The starting design is a 122-residue nanobody directed at an antibiotic biosynthesis monooxygenase from Anoxybacillus.

Starting binder: ELQLVESGGGLVQAGGSLTVSCAASGRSISYFAMAWSRQAPGKERELVAGIDILDITNYADTVKGRFTISRDNAKNTLYLQMNSLKPEDTAMYYCAASRSVRARGLEEFEYWGQGTQVTVSG

Target: MKTYRVCWNSFVEDGSVLQGRSLVYAHSPEEAIKQVITKKMKEYRLRPEWMRIESVLELQDLHESENGTDD

Predicted complex (target, then binder):
Amino acid sequence: MKTYRVCWNSFVEDGSVLQGRSLVYAHSPEEAIKQVITKKMKEYRLRPEWMRIESVLELQDLHESENGTDD
Amino acid sequence: ELQLVESGGGLVQAGGSLTVSCAASGRSISYFAMAWSRQAPGKERELVAGIDILDITNYADTVKGRFTISRDNAKNTLYLQMNSLKPEDTAMYYCAASRSVRARGLEEFEYWGQGTQVTVSG
């Protein structure tokens, strides 16, 4: 597993924009993106049409642990 | 920068099948909602099939049950399998991508290919 930084933003119900940088532990960038989308949509009650992925960066492999962290 | 190139278009008889492909370069398509649109001569471009970042698909009513969108992230390629083709399916077919997790309208797509022509005779 590898550590990814996913940068994303989303509109929210009041019309403002929420910005985020999430760190996740995943097997691939696709898995990392899906984890962030699922978690953040639930956490902030976002609609998929509001949310955008800006970038995904694989960080150097610093850990082989089971940690997947949000943020 | 993401670039999209369609291929696989051609002439096919009504009732036939055809697969068109969209090869992506510069960036991985796994970061994008993807879609196929089409434009017949003298008509407005319309979305026909989409697949969001979570791999949830959607289809225009006119193609539902006949067309299947899919993607292969390892090959960085989007596909449209078209079955039971009708003359009304004749159009230039375009591949499109959006940074939105799910995109529902043409205006939400930032990246477009040049298109591949599909012509259905019969």

Numbering runs sequentially along each chain, without an antibody scheme. The binder's CDR1 and CDR2 lie against a target helix bearing E30, I33, K34 and I37. CDR3 follows the target from P48 to E54, making backbone hydrogen bonds and salt bridges. All structures and outcomes here are computed, and none has been tested by experiment.

## Step 1: I53L

True or false: I53L in CDR2 raises predicted affinity.

Prediction: True, and the change is kept in the parent, the best design so far. Both side chains rest on target I37, while binder R99 loses a backbone hydrogen bond to the target's own I53. These contacts do not explain the gain.

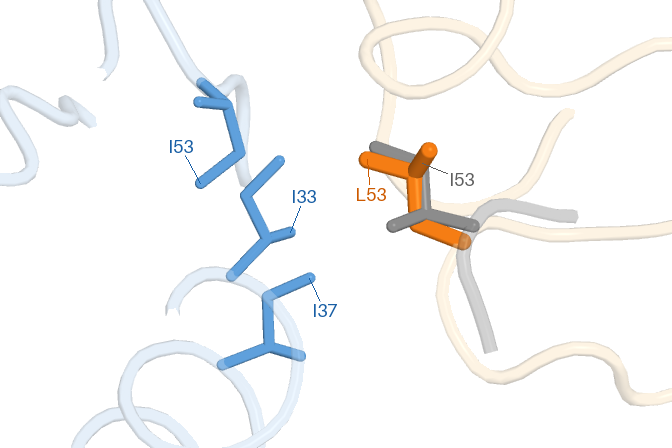
I53L, with the old side chain gray, the new one orange, and target I33, I37 and I53 blue. Each close-up shows one of several predicted models, with close polar atoms joined by dashes; the text follows the consensus of the predictions, so the two can differ.

## Step 2: R99M

Is R99M in CDR3 enhancing, neutral or detrimental for modelled affinity?

Prediction: Neutral, so the parent stands. Arginine lies against target R52 despite their like charges; methionine only grazes target M51, R52 and I53. Relief from repulsion may offset the lost packing.

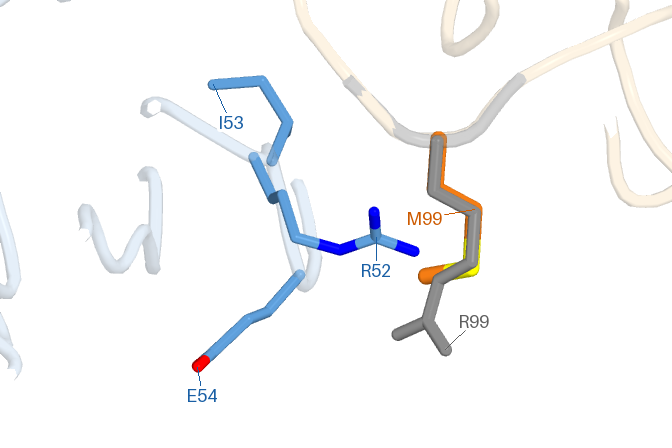
R99M beside target R52, I53 and E54.

## Step 3: R104A

Is R104A in CDR3 expected to hurt binding?

Prediction: No, it is essentially neutral, and the parent stays. Alanine gives up arginine's packing and salt bridge with target E49, suggesting that this pairing contributes little.

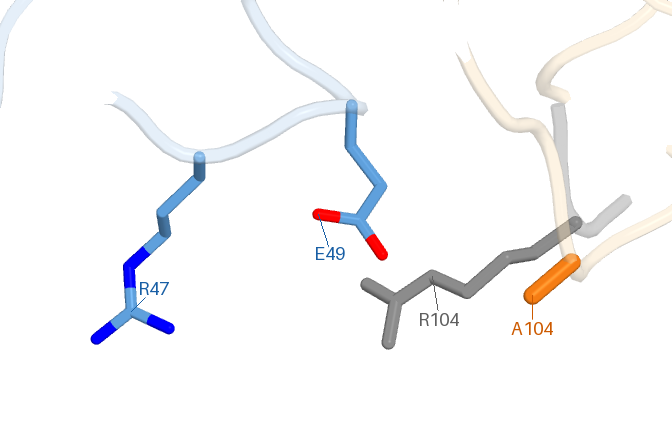
R104A with target R47 and E49.

## Step 4: R102N

How does R102N in CDR3 alter the computed interaction?

Prediction: It weakens it, so arginine stays. Asparagine keeps the packing and backbone hydrogen bond with target P48 and adds contact with E49, including a hydrogen bond. Binder R104 loses E49, but step 3 suggests that costs little, leaving the cause unclear.

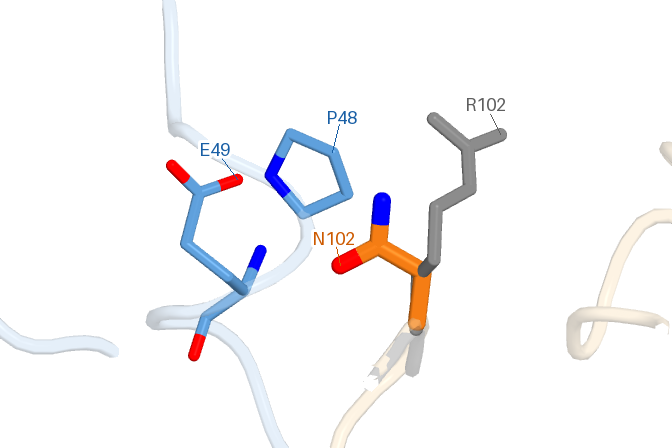
R102N with target P48 and E49.

## Step 5: R102I

True or false: R102I boosts predicted affinity.

Prediction: False; it falls sharply, and the change is dropped. Arginine sits against target P48, whereas with isoleucine the binder cannot be placed reliably. Branching next to the backbone may disturb the loop.

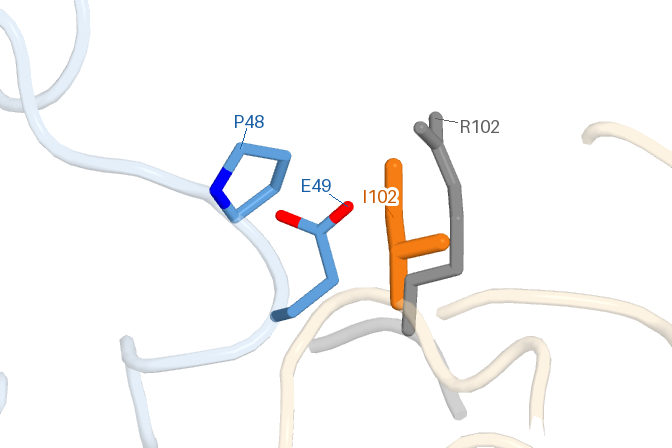
R102I with target P48 and E49.

## Step 6: L54F

Does L54F in CDR2 enhance, preserve or reduce modelled affinity?

Prediction: It reduces it, and leucine stays. Both residues contact target K34 and I37, but binder L53 now loses I37. The ring may crowd its neighbour, outweighing a regained backbone bond from binder R99 and a salt bridge from binder R102 to target E49.

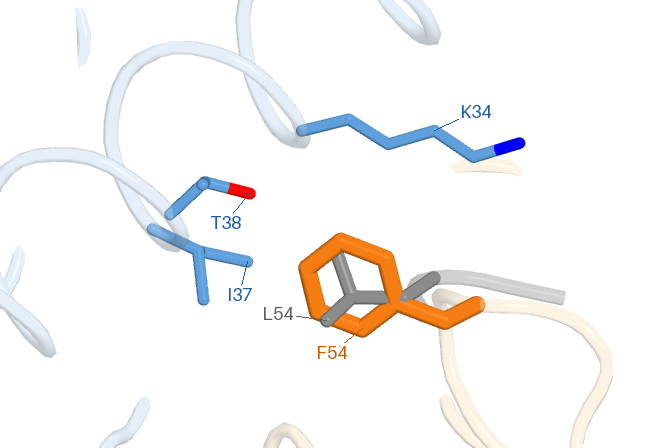
L54F beside target K34, I37 and T38.

## Step 7: L54I

Before L54I goes on an order sheet, is it predicted to hurt binding?

Prediction: No, it makes little difference, and the parent is retained. Isoleucine covers target K34 and I37 as leucine does, which probably accounts for the tie. Elsewhere, binder S100 replaces R104 against target E49.

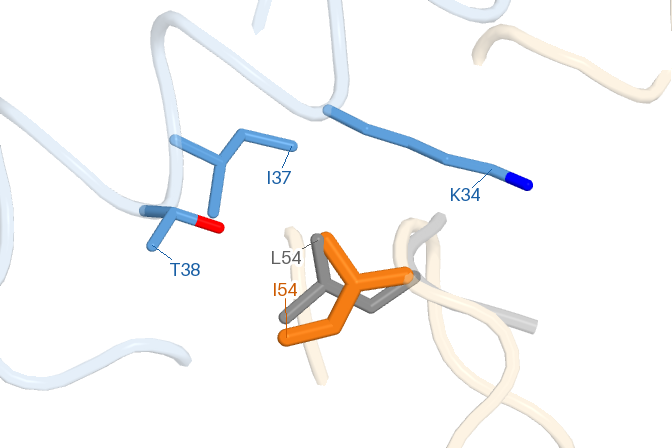
L54I beside target K34, I37 and T38.

## Step 8: R102Y

What does R102Y do to the modelled interaction?

Prediction: It weakens it greatly and is discarded. Tyrosine still touches target P48 but loses the backbone hydrogen bond to it, and binder R104 leaves target E49. The missing backbone bond may contribute, though asparagine keeps it and also does worse than arginine.

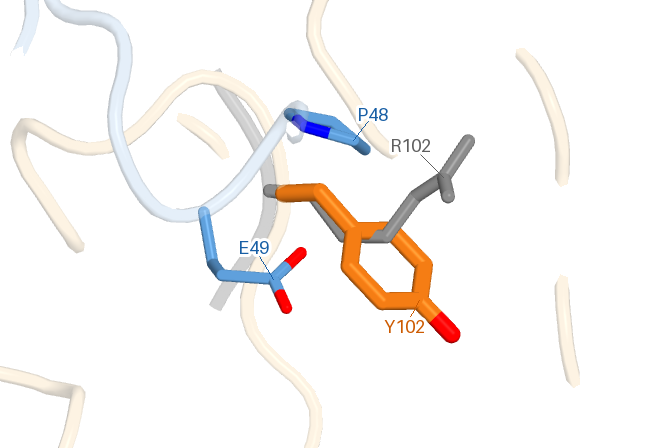
R102Y with target P48 and E49.

## Step 9: L53R

True or false: L53R increases computed affinity.

Prediction: False; it drops steeply, so leucine remains. Leucine rests on target I37, while the arginine variant has no dependable bound arrangement. A charge probably suits this nonpolar patch poorly.

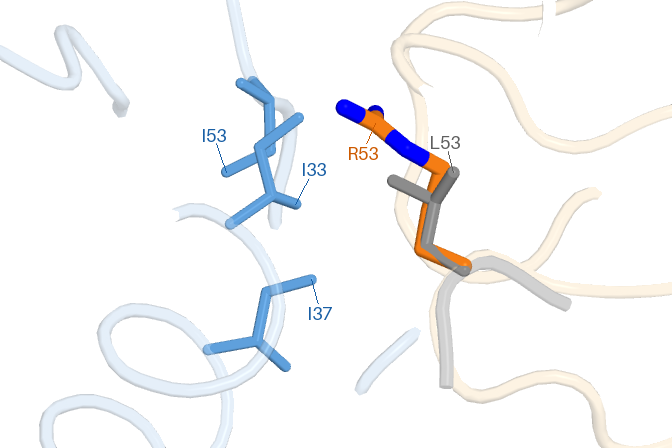
L53R with target I33, I37 and I53.

## Step 10: V101P

How should V101P in CDR3 be classed for predicted affinity: enhancing, neutral or detrimental?

Prediction: Strongly detrimental, and it is set aside. Valine nestles among target I37, P48 and M51 and bonds to the M51 backbone. Proline yields no trustworthy complex, plausibly because it constrains the loop and lacks an amide hydrogen to donate.

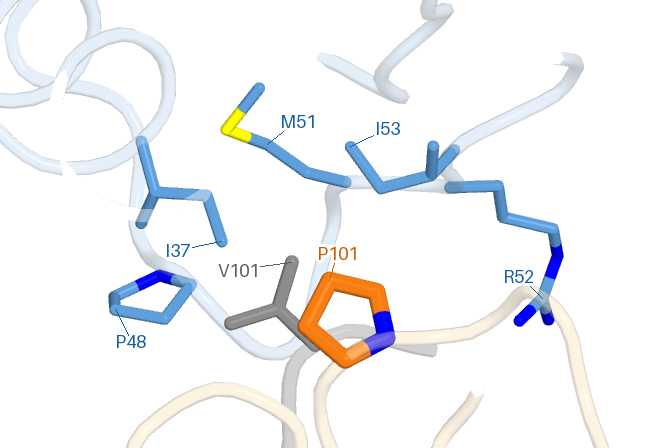
V101P with target I37, P48 and M51 through I53.

## Step 11: V101L

Does predicted binding suffer with V101L?

Prediction: Yes, severely, so valine stays. Valine's fit against target I37, P48 and M51 gives way to an uncertain placement of the binder. Leucine is also nonpolar, so hydrophobicity alone seems insufficient here.

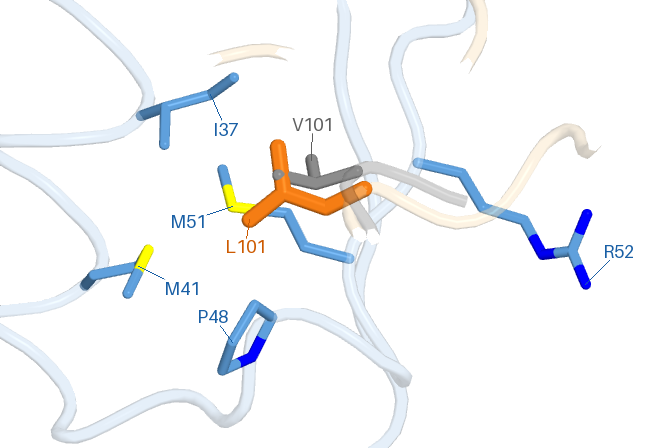
V101L with target I37, M41, P48, M51 and R52.

## Step 12: Y31L

How does Y31L in CDR1 affect the computed interaction?

Prediction: It strengthens it greatly, and this design becomes the parent. Tyrosine lies on target I33 and V56; leucine instead meets I53 and S55 on the target strand. The smaller aliphatic side chain may settle more snugly there.

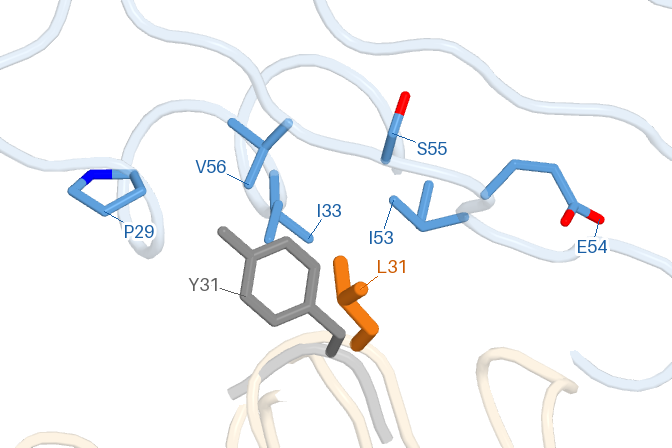
Y31L with target P29, I33 and I53 through V56.

## Step 13: L54K

True or false: L54K improves expected affinity.

Prediction: False; it stays level, and the parent holds. Lysine keeps target I37 but trades contact with K34 for a hydrogen bond to T38. Binder R99 and E110 lose their salt bridges. Lysine's hydrocarbon stem may stand in for leucine.

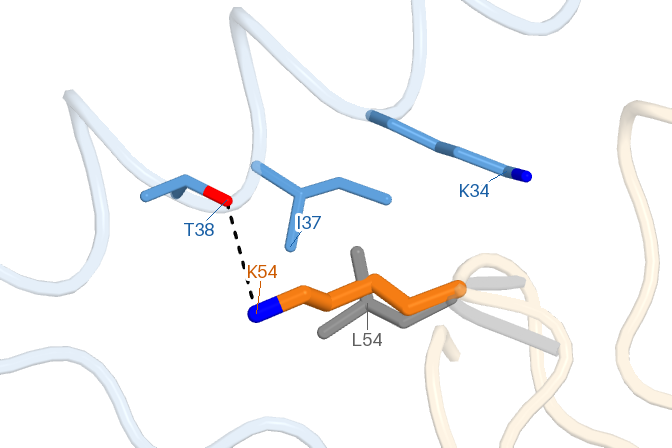
L54K beside target K34, I37 and T38.

## Step 14: V101F

Is the modelled effect of V101F on affinity enhancing, neutral or detrimental?

Prediction: Detrimental, so it is not kept. Phenylalanine retains valine's packing partners and reaches target M41, but binder residues 101 and 102 lose their backbone hydrogen bonds to target P48. The ring may lift the loop away.

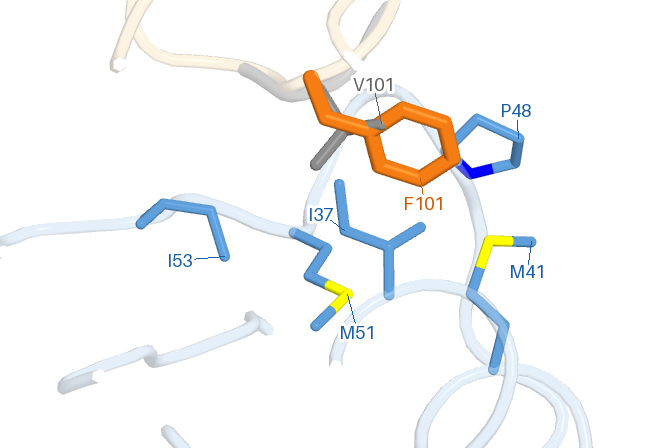
V101F among target I37, M41, P48, M51 and I53.

## Step 15: V101W

Is V101W predicted to harm binding?

Prediction: Yes, and valine again remains. Tryptophan likewise gains target M41 and sacrifices the backbone bonds to P48. Both rings cost less than leucine does on the earlier parent, so size alone cannot explain this position.

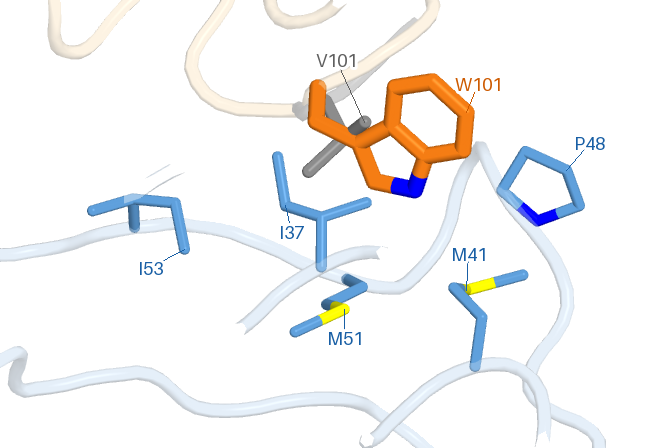
V101W among target I37, M41, P48, M51 and I53.

## Step 16: S30L

How does the modelled interaction respond to S30L in CDR1?

Prediction: It strengthens, and the change is carried forward. Serine touches target E30, whereas leucine lies against I33. This nonpolar pairing may cover surface that binder Y31 occupies in the starting design.

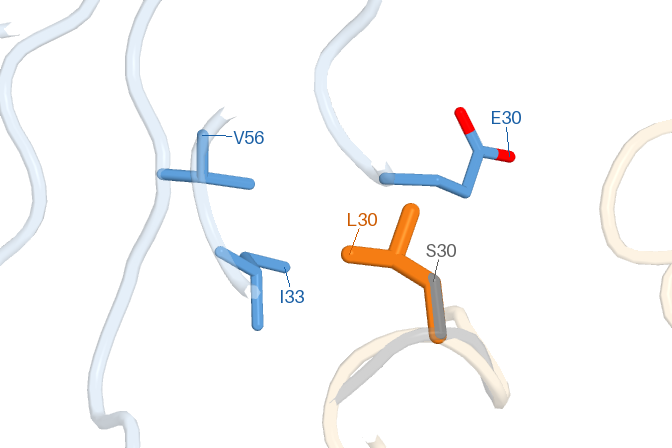
S30L with target E30, I33 and V56.

## The resulting design

The best design combines S30L, Y31L and I53L, and its predicted interface is confident and far better than the starting one.

Final binder: ELQLVESGGGLVQAGGSLTVSCAASGRSILLFAMAWSRQAPGKERELVAGIDLLDITNYADTVKGRFTISRDNAKNTLYLQMNSLKPEDTAMYYCAASRSVRARGLEEFEYWGQGTQVTVSG

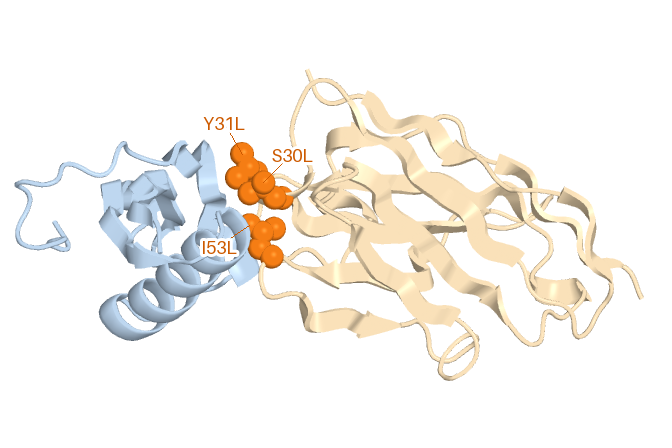
The whole final complex, with the target pale blue, the binder pale orange and the changed side chains as orange spheres.

The predictions favor leucine at binder positions 30, 31 and 53, covering the nonpolar patch formed by target I33, I37 and I53, with the largest gain at 31. They disfavor arginine at binder 53. Binder position 54 accepts leucine, isoleucine or lysine against the helix, but does worse with phenylalanine.

In CDR3, they favor valine at 101 and arginine at 102, whose backbones bond to the target around P48 and M51. Binder R99 and R104 each appear replaceable, and the salt bridges from binder D55 and E110 are not tested directly. The changes to avoid in this loop are proline, leucine, phenylalanine or tryptophan at 101, and asparagine, isoleucine or tyrosine at 102.